The target is arsenate reductase from Loigolactobacillus.

Target sequence: MMIQMYFHTSDPAKNKMARWFQQHQISLQSRNILRQPLTRPEIKHLFLMTANGSDDLLAKRSKATQALALDLEKLSFNQLVALIQKHPQILKNPIVFDDRSLLTGFNLEKVGVFIPQKQRKKERRSLFDQLYSAELI

Starting nanobody binder, numbered sequentially along the chain: QVQLQESGGGLVQAGGSLRLSCAASGTVSNIASSGWYRQAPGKEREFVATISRSGRTNYADSVKGRFTISRDNAKNTVYLQMNSLKPEDTAVYYCAVIIISDTFYQYWGQGTQVTVSS

The predicted pose of the binder on its target:
């Protein structure tokens, strides 16, 4: 599956995320969700991929979120999805996901889950070969 | 449908006070938040103050301590008390509300001019 990145702001976290994928030569399909808005099914899919729902996806303390002055805890799920579609700036930034994993914001300890399994095995084998070569010398 | 009517703008000297009012009519039972925004000439519209249905308020940094948002639910009216006014506060002030139904709607008033002379 192609790895997707949704973003609404070109902030340091988004830039670090894009750089990390480029440096690892991992293809990343980026989408500015202010210019190409999310559909409600796409938003519902993000929720299906989270363990903690809105706590994982929403930037509850951001200026954009606080300026709306909405009691987010009182919204139904469909109302929350509609709110995100209308005001995507209340989401954490960026959001990166594939069919197995979702990460919000740049986190060096967690982003490695997106390295393809073949690439991780190849990197481990290469390190092993380097260690054995040094020992033989 | 919601209609919003702002009032209370005008000309005031620096250091003075004004109280803006925003009366809401129509299907007002679904108002989830209310707020004030402003737009100075040549600038983008900016958030000033908001109040949630539960009464939680938020203010722009530039107005904290000087402006107070409040609401009278019986009259469906939101107020902005503006104290210690500065020439930089000169702008058209807009009332806005967010309505919750099957989706979210934002409605705007037509604006009221506030001019602060030095």

All structures and effects on binding described here are computed predictions, not measurements.

The first step, T50A/N58F/S101T, is expected to help greatly and replaces the starting design as the baseline. Binder Asn58 had hydrogen-bonded to the backbone of target Gln66, whereas Phe58 lays its ring against Gln66 and Ala69. Binder Ala50 largely gives up the threonine's contact with target Ala69, and binder Thr101 adds a backbone hydrogen bond to target Gln79. The smaller residue at 50 may leave room for the ring, but no single mutation can be credited.

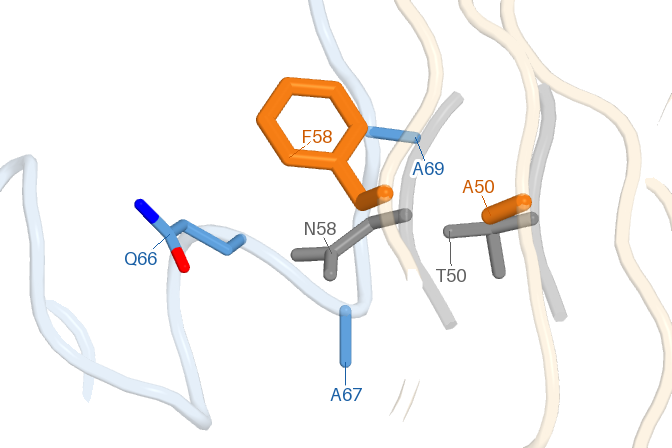
N58F and T50A near target Gln66, Ala67 and Ala69, with old side chains gray, new ones orange and target residues blue. In every panel, a dashed line is a polar contact in that particular model; a bond that most other predictions lack is treated as absent in the text.

R56N comes next and is expected to help, so it is carried forward. Binder Arg56 formed salt bridges with target Asp71 and Glu73, while asparagine only brushes Asp71. Binder Ser54 gains a hydrogen bond to target Lys74. Exposed salt bridges can be worth little, and the shorter side chain may let CDR2 settle better.

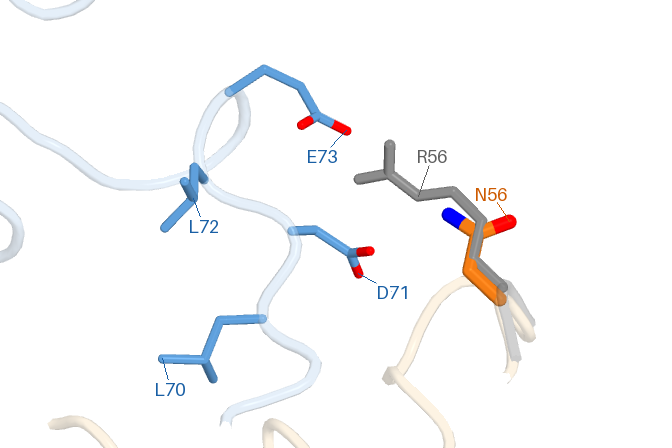
R56N beside target Leu70, Asp71, Leu72 and Glu73.

A50T/F58Y/I100L is expected to hurt and is dropped. Binder Thr50 presses on target Ala67 and hydrogen-bonds to its backbone, while tyrosine keeps the contacts of the ring at 58. Binder Leu100 retains packing against target Gln79, adds a backbone hydrogen bond to it and reaches Leu75. These added contacts do not explain the loss.

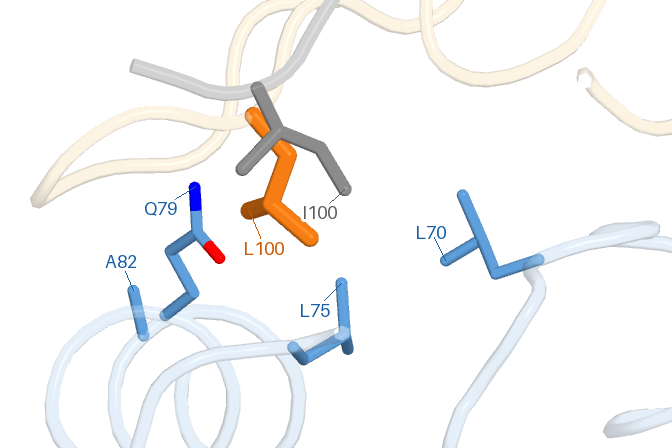
I100L with target Leu70, Leu75, Gln79 and Ala82.

With F58Y/T103S/F104Y, little change is expected, and the baseline stands. Binder Phe104 lay against target Leu70 and Leu83; tyrosine instead meets Leu83, Lys86 and His87, hydrogen-bonding to the histidine. Binder positions 58 and 103 keep their contacts, and Ser33 and Ile100 gain some without net benefit.

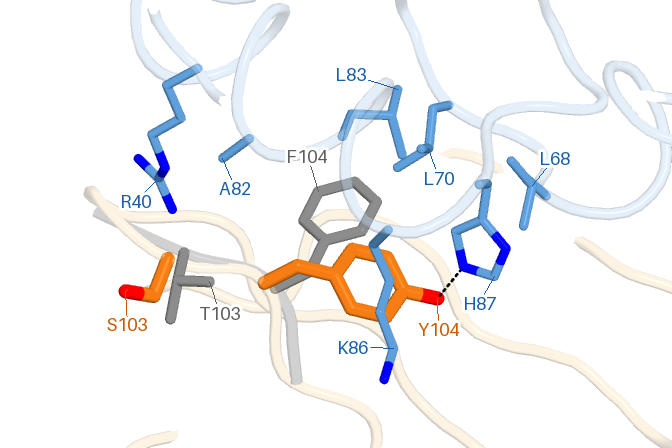
F104Y and T103S among target Arg40, Leu70, Ala82, Leu83, Lys86 and His87.

V28I/A32V/F58Y is expected to be neutral and is not retained. In the binder's CDR1, Val32 rests on target Leu70, which alanine only grazed, while position 28 still makes no lasting contact. Binder Tyr58 again covers target Gln66 and Ala69, suggesting that its hydroxyl adds little.

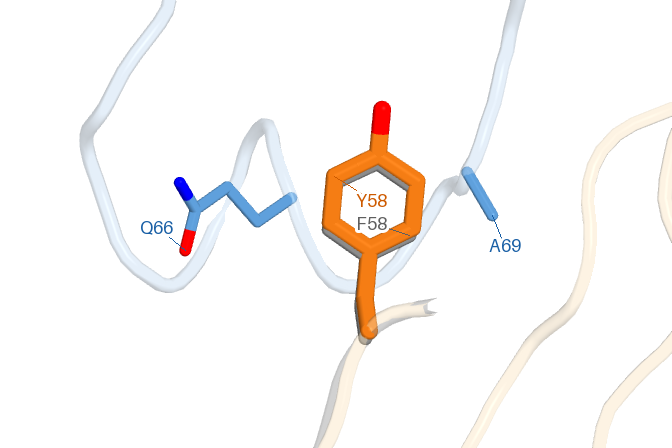
F58Y against target Gln66 and Ala69.

For T103S alone, no appreciable effect is expected, so threonine stays. Binder Thr103 skims target Arg40 and Ala82, and serine skims only Arg40. The methyl group appears dispensable at this edge of the interface.

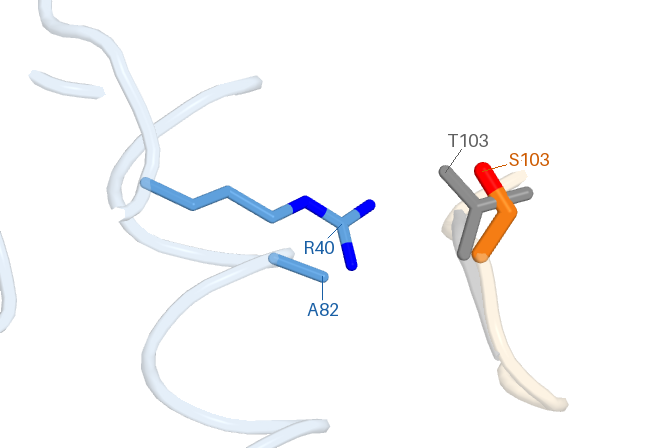
T103S near target Arg40 and Ala82.

The next step, A32E, is expected to help and joins the baseline. Binder Ala32 made only glancing contact with target Ala69 and Leu70, whereas glutamate hydrogen-bonds to target Gln79. Binder Ser33 gains a hydrogen bond to the backbone of target Ala69, and binder Ile100 gains packing against target Leu75 and a backbone bond to Gln79, although binder Phe104 leaves target Leu70. A long hydrogen-bond acceptor suits the glutamine amide and may steady both CDR1 and CDR3 around it.

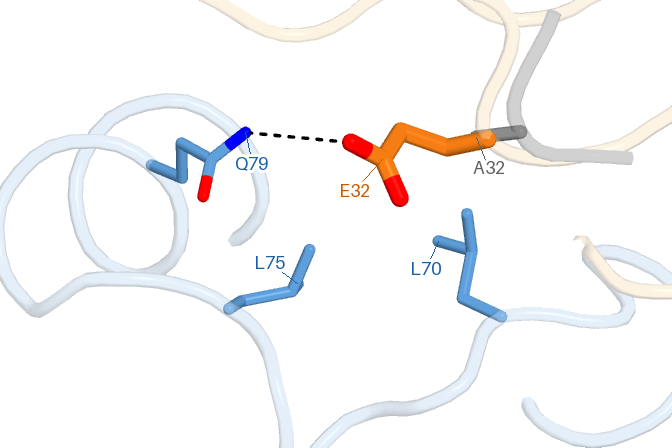
A32E with target Leu70, Leu75 and Gln79.

T103S/F104Y/Q106E is expected neither to help nor to hurt, and is set aside. Binder Phe104 already lies against target Leu83, Lys86 and His87, and tyrosine preserves this packing. Binder Tyr104 and Glu106 each add a hydrogen bond to target His87, while binder Ser103 stays peripheral. The new bonds may merely replace bonds to water.

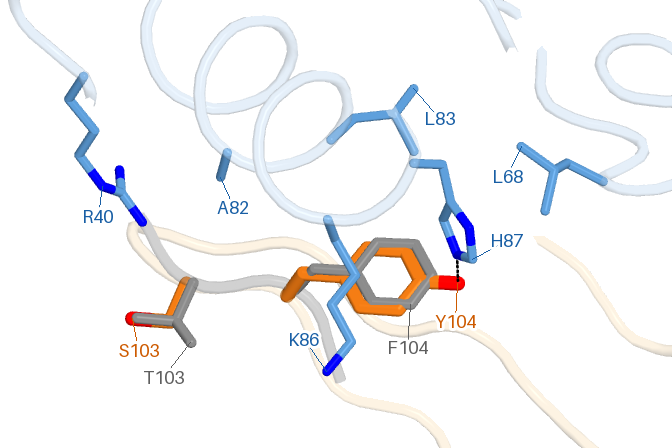
F104Y and T103S near target Arg40, Leu68, Ala82, Leu83, Lys86 and His87.

A50K/T101V/T103I is expected to hurt severely and is discarded. The replaced binder residues made only light contacts, yet the mutant cannot be placed reliably on the target. A long, charged lysine may fit poorly beside target Ala67 and Ala69, although the CDR3 mutations could also contribute.

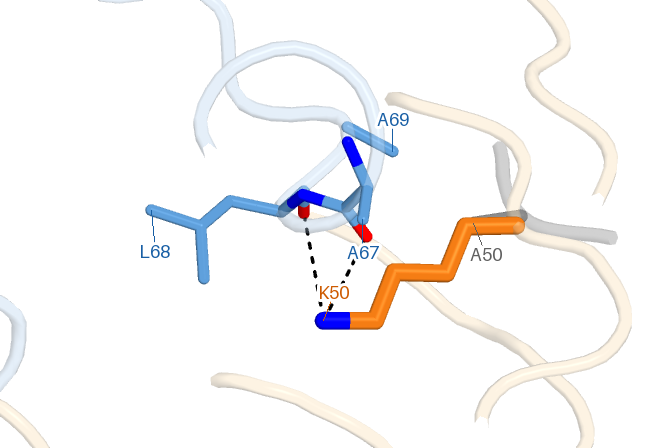
A50K beside target Ala67, Leu68 and Ala69.

On its own, F104Y is expected to make no real difference, and phenylalanine remains. The ring keeps its packing and gains the hydrogen bond to target His87, while binder Ile100 loses contact with target Leu75. Either aromatic residue appears to serve.

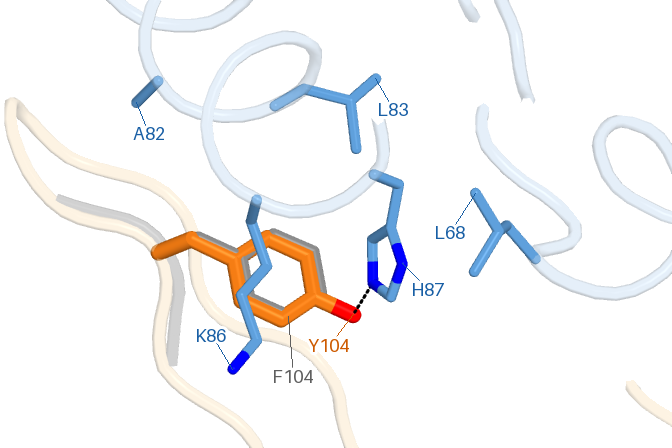
F104Y with target Leu68, Ala82, Leu83, Lys86 and His87.

Q106E alone is expected to leave binding much as it is and is not kept. Neither glutamine nor glutamate holds a stable contact, so the earlier bond from this binder position to target His87 does not recur.

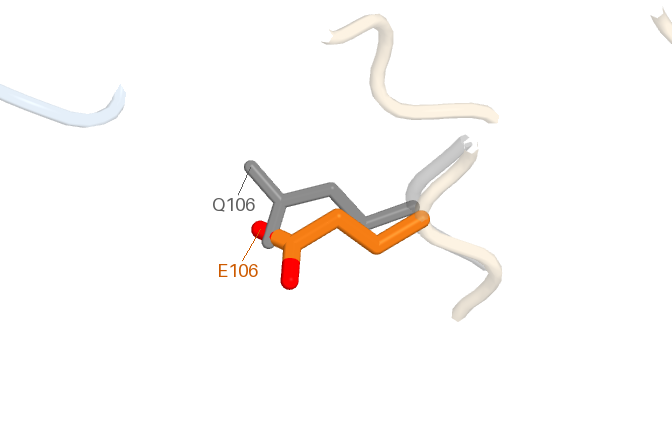
Q106E, with no target residue close enough to draw.

F104D is expected to hurt greatly, and the baseline is unchanged. Aspartate loses all of the ring's packing against target Leu83, Lys86 and His87, and binder Ser33 loses its bond to target Ala69. New contacts, including a salt bridge from binder Asp102 to target Arg40, do not compensate. A short carboxylate probably cannot cover the largely nonpolar surface offered by a leucine, a lysine stem and a histidine ring.

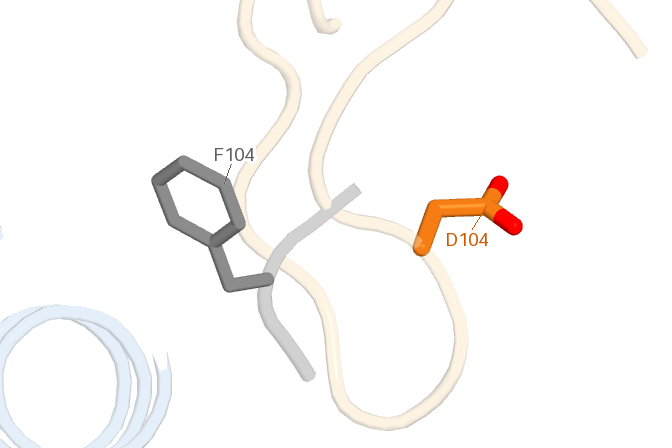
F104D, with the old binder laid onto the new pose and no target residue close enough to draw.

The combination V28I/A50T/N56R is expected to hurt and is not adopted. Binder Arg56 recovers a salt bridge with target Asp71, binder Thr50 again packs and bonds with target Ala67, and binder Ile28 stays unengaged. However, target Ala69 loses its bond to binder Ser33 and its packing with binder Phe58, and binder Ile98 leaves target Leu68. The reversions may shift the binder along this stretch of the target.

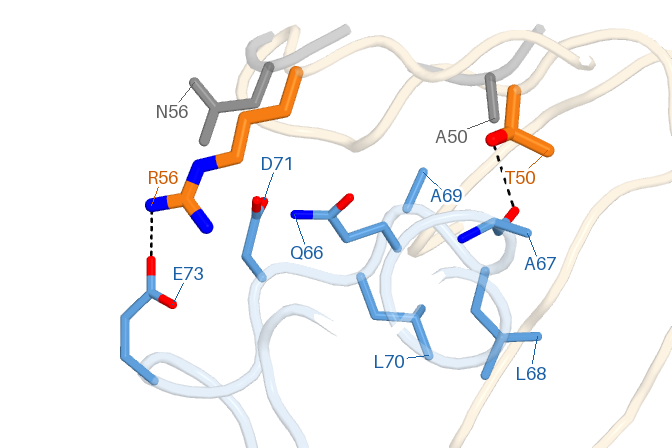
A50T and N56R along target Gln66 to Asp71 and Glu73.

A50G/S54D/D102T is expected to hurt badly and is discarded. No dependable bound arrangement emerges. In the baseline, binder Ser54 hydrogen-bonds to target Asp71 through both side chain and backbone, so aspartate there would plausibly bring like charges together. Effects of glycine at 50, or of replacing binder Asp102, whose backbone bonds to target Arg40, cannot be separated out.

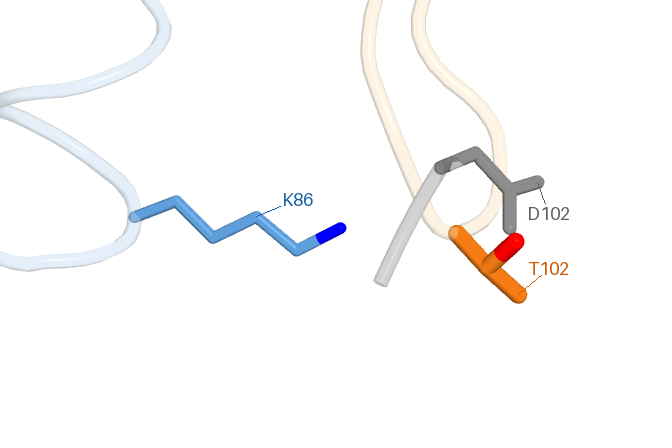
D102T near target Lys86.

A50M, made alone, is expected to hurt, so alanine stays. Methionine leans on target Ala69, which alanine only brushed, but binder Ser33 loses its hydrogen bond to that residue's backbone. Extra bulk here probably disturbs the fit of the target loop, consistent with the steps containing threonine or lysine.

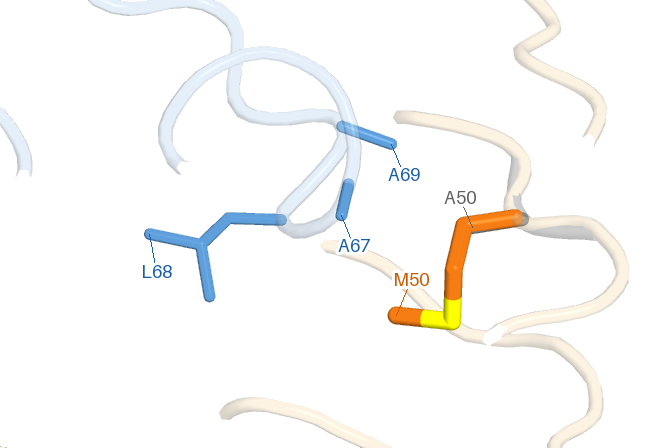
A50M beside target Ala67, Leu68 and Ala69.

From N30L, essentially no change is expected, and it is not carried forward. Neither the polar nor the hydrophobic side chain engages the target steadily at this CDR1 position.

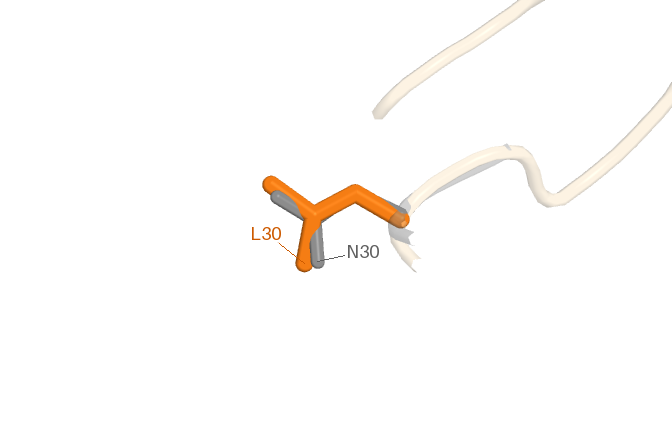
N30L, with no target residue close enough to draw.

I98W/I100F/D102W is expected to hurt substantially and is dropped. Binder Trp98 still meets target Leu68, and binder Trp102 keeps the backbone bond to target Arg40. Binder Phe100, however, retains only packing with target Gln79, losing the isoleucine's backbone bond and its contacts with Leu70, Leu75 and Leu83. Binder Phe104 moves from target Lys86 and His87 toward Leu70, Leu75 and Gln79, suggesting that the large rings disrupt the seating of CDR3.

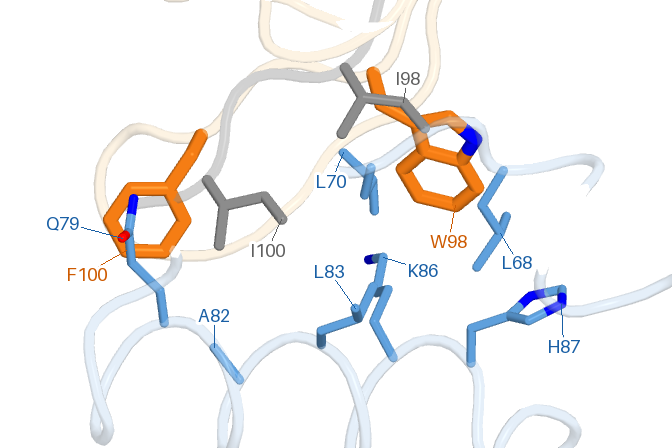
I100F and I98W among target Leu68, Leu70, Gln79, Leu83, Lys86 and His87.

S52T/R53S/I98F is expected to hurt severely, leaving the baseline in place. Binder Ser52 had hydrogen-bonded to target Asp71, binder Arg53 grazed the same residue, and binder Ile98 rested on target Leu68. The mutant's position is too uncertain to assign new contacts or a cause, though crowding at 52 or 98 is possible.

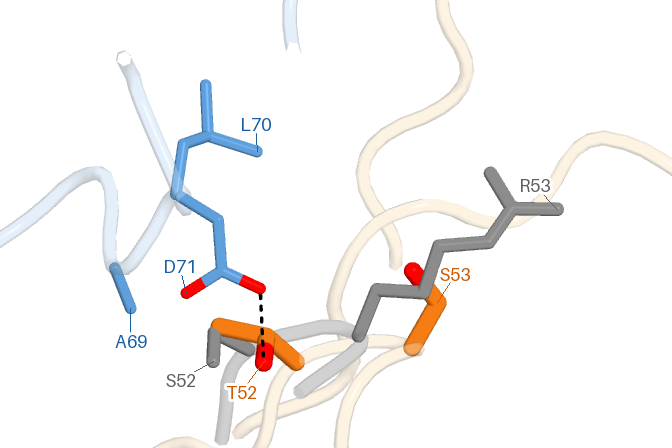
S52T and R53S near target Ala69, Leu70 and Asp71.

The best design overall carries A32E/T50A/R56N/N58F/S101T. It is predicted to bind far better than the starting design, with a confidently modelled interface.

Final sequence: QVQLQESGGGLVQAGGSLRLSCAASGTVSNIESSGWYRQAPGKEREFVAAISRSGNTFYADSVKGRFTISRDNAKNTVYLQMNSLKPEDTAVYYCAVIIITDTFYQYWGQGTQVTVSS

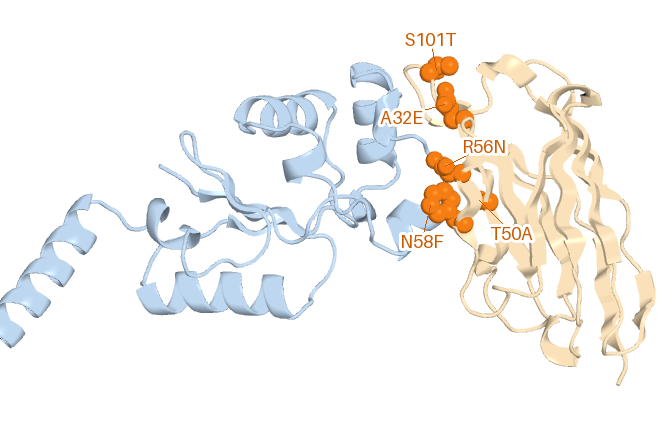
The whole final complex, with the target pale blue, the binder pale orange and side chains that differ from the start as orange spheres.

The predictions favor a binder that combines hydrophobic packing on the target's helices with hydrogen bonds to the intervening loop. Binder position 104 calls for an aromatic ring, phenylalanine or tyrosine, against target Leu83, Lys86 and His87. Either ring also suits binder position 58, over target Gln66 and Ala69, with framework Phe47 resting on target Ala67. Isoleucines at binder positions 98 and 100 fit the target's cluster of leucines.

Among polar contacts, the predictions favor binder Glu32 reaching target Gln79, binder Ser33 bonding to the backbone of target Leu68 and Ala69, and binder Ser52 and Ser54 holding target Asp71. At the margins, binder Asp61 pairs with target Lys63, and the backbone of binder Asp102 bonds to target Arg40. Alanine is preferred at binder position 50, and asparagine over arginine at 56.

The clearest things to avoid in the binder are aspartate at 104 and added bulk at 50. Large rings at 98 and 100 and an acid at 54 are also suspect, though seen only in combinations. Extra hydrogen bonds to target His87 and the mutations T103S, Q106E and N30L bring no predicted gain.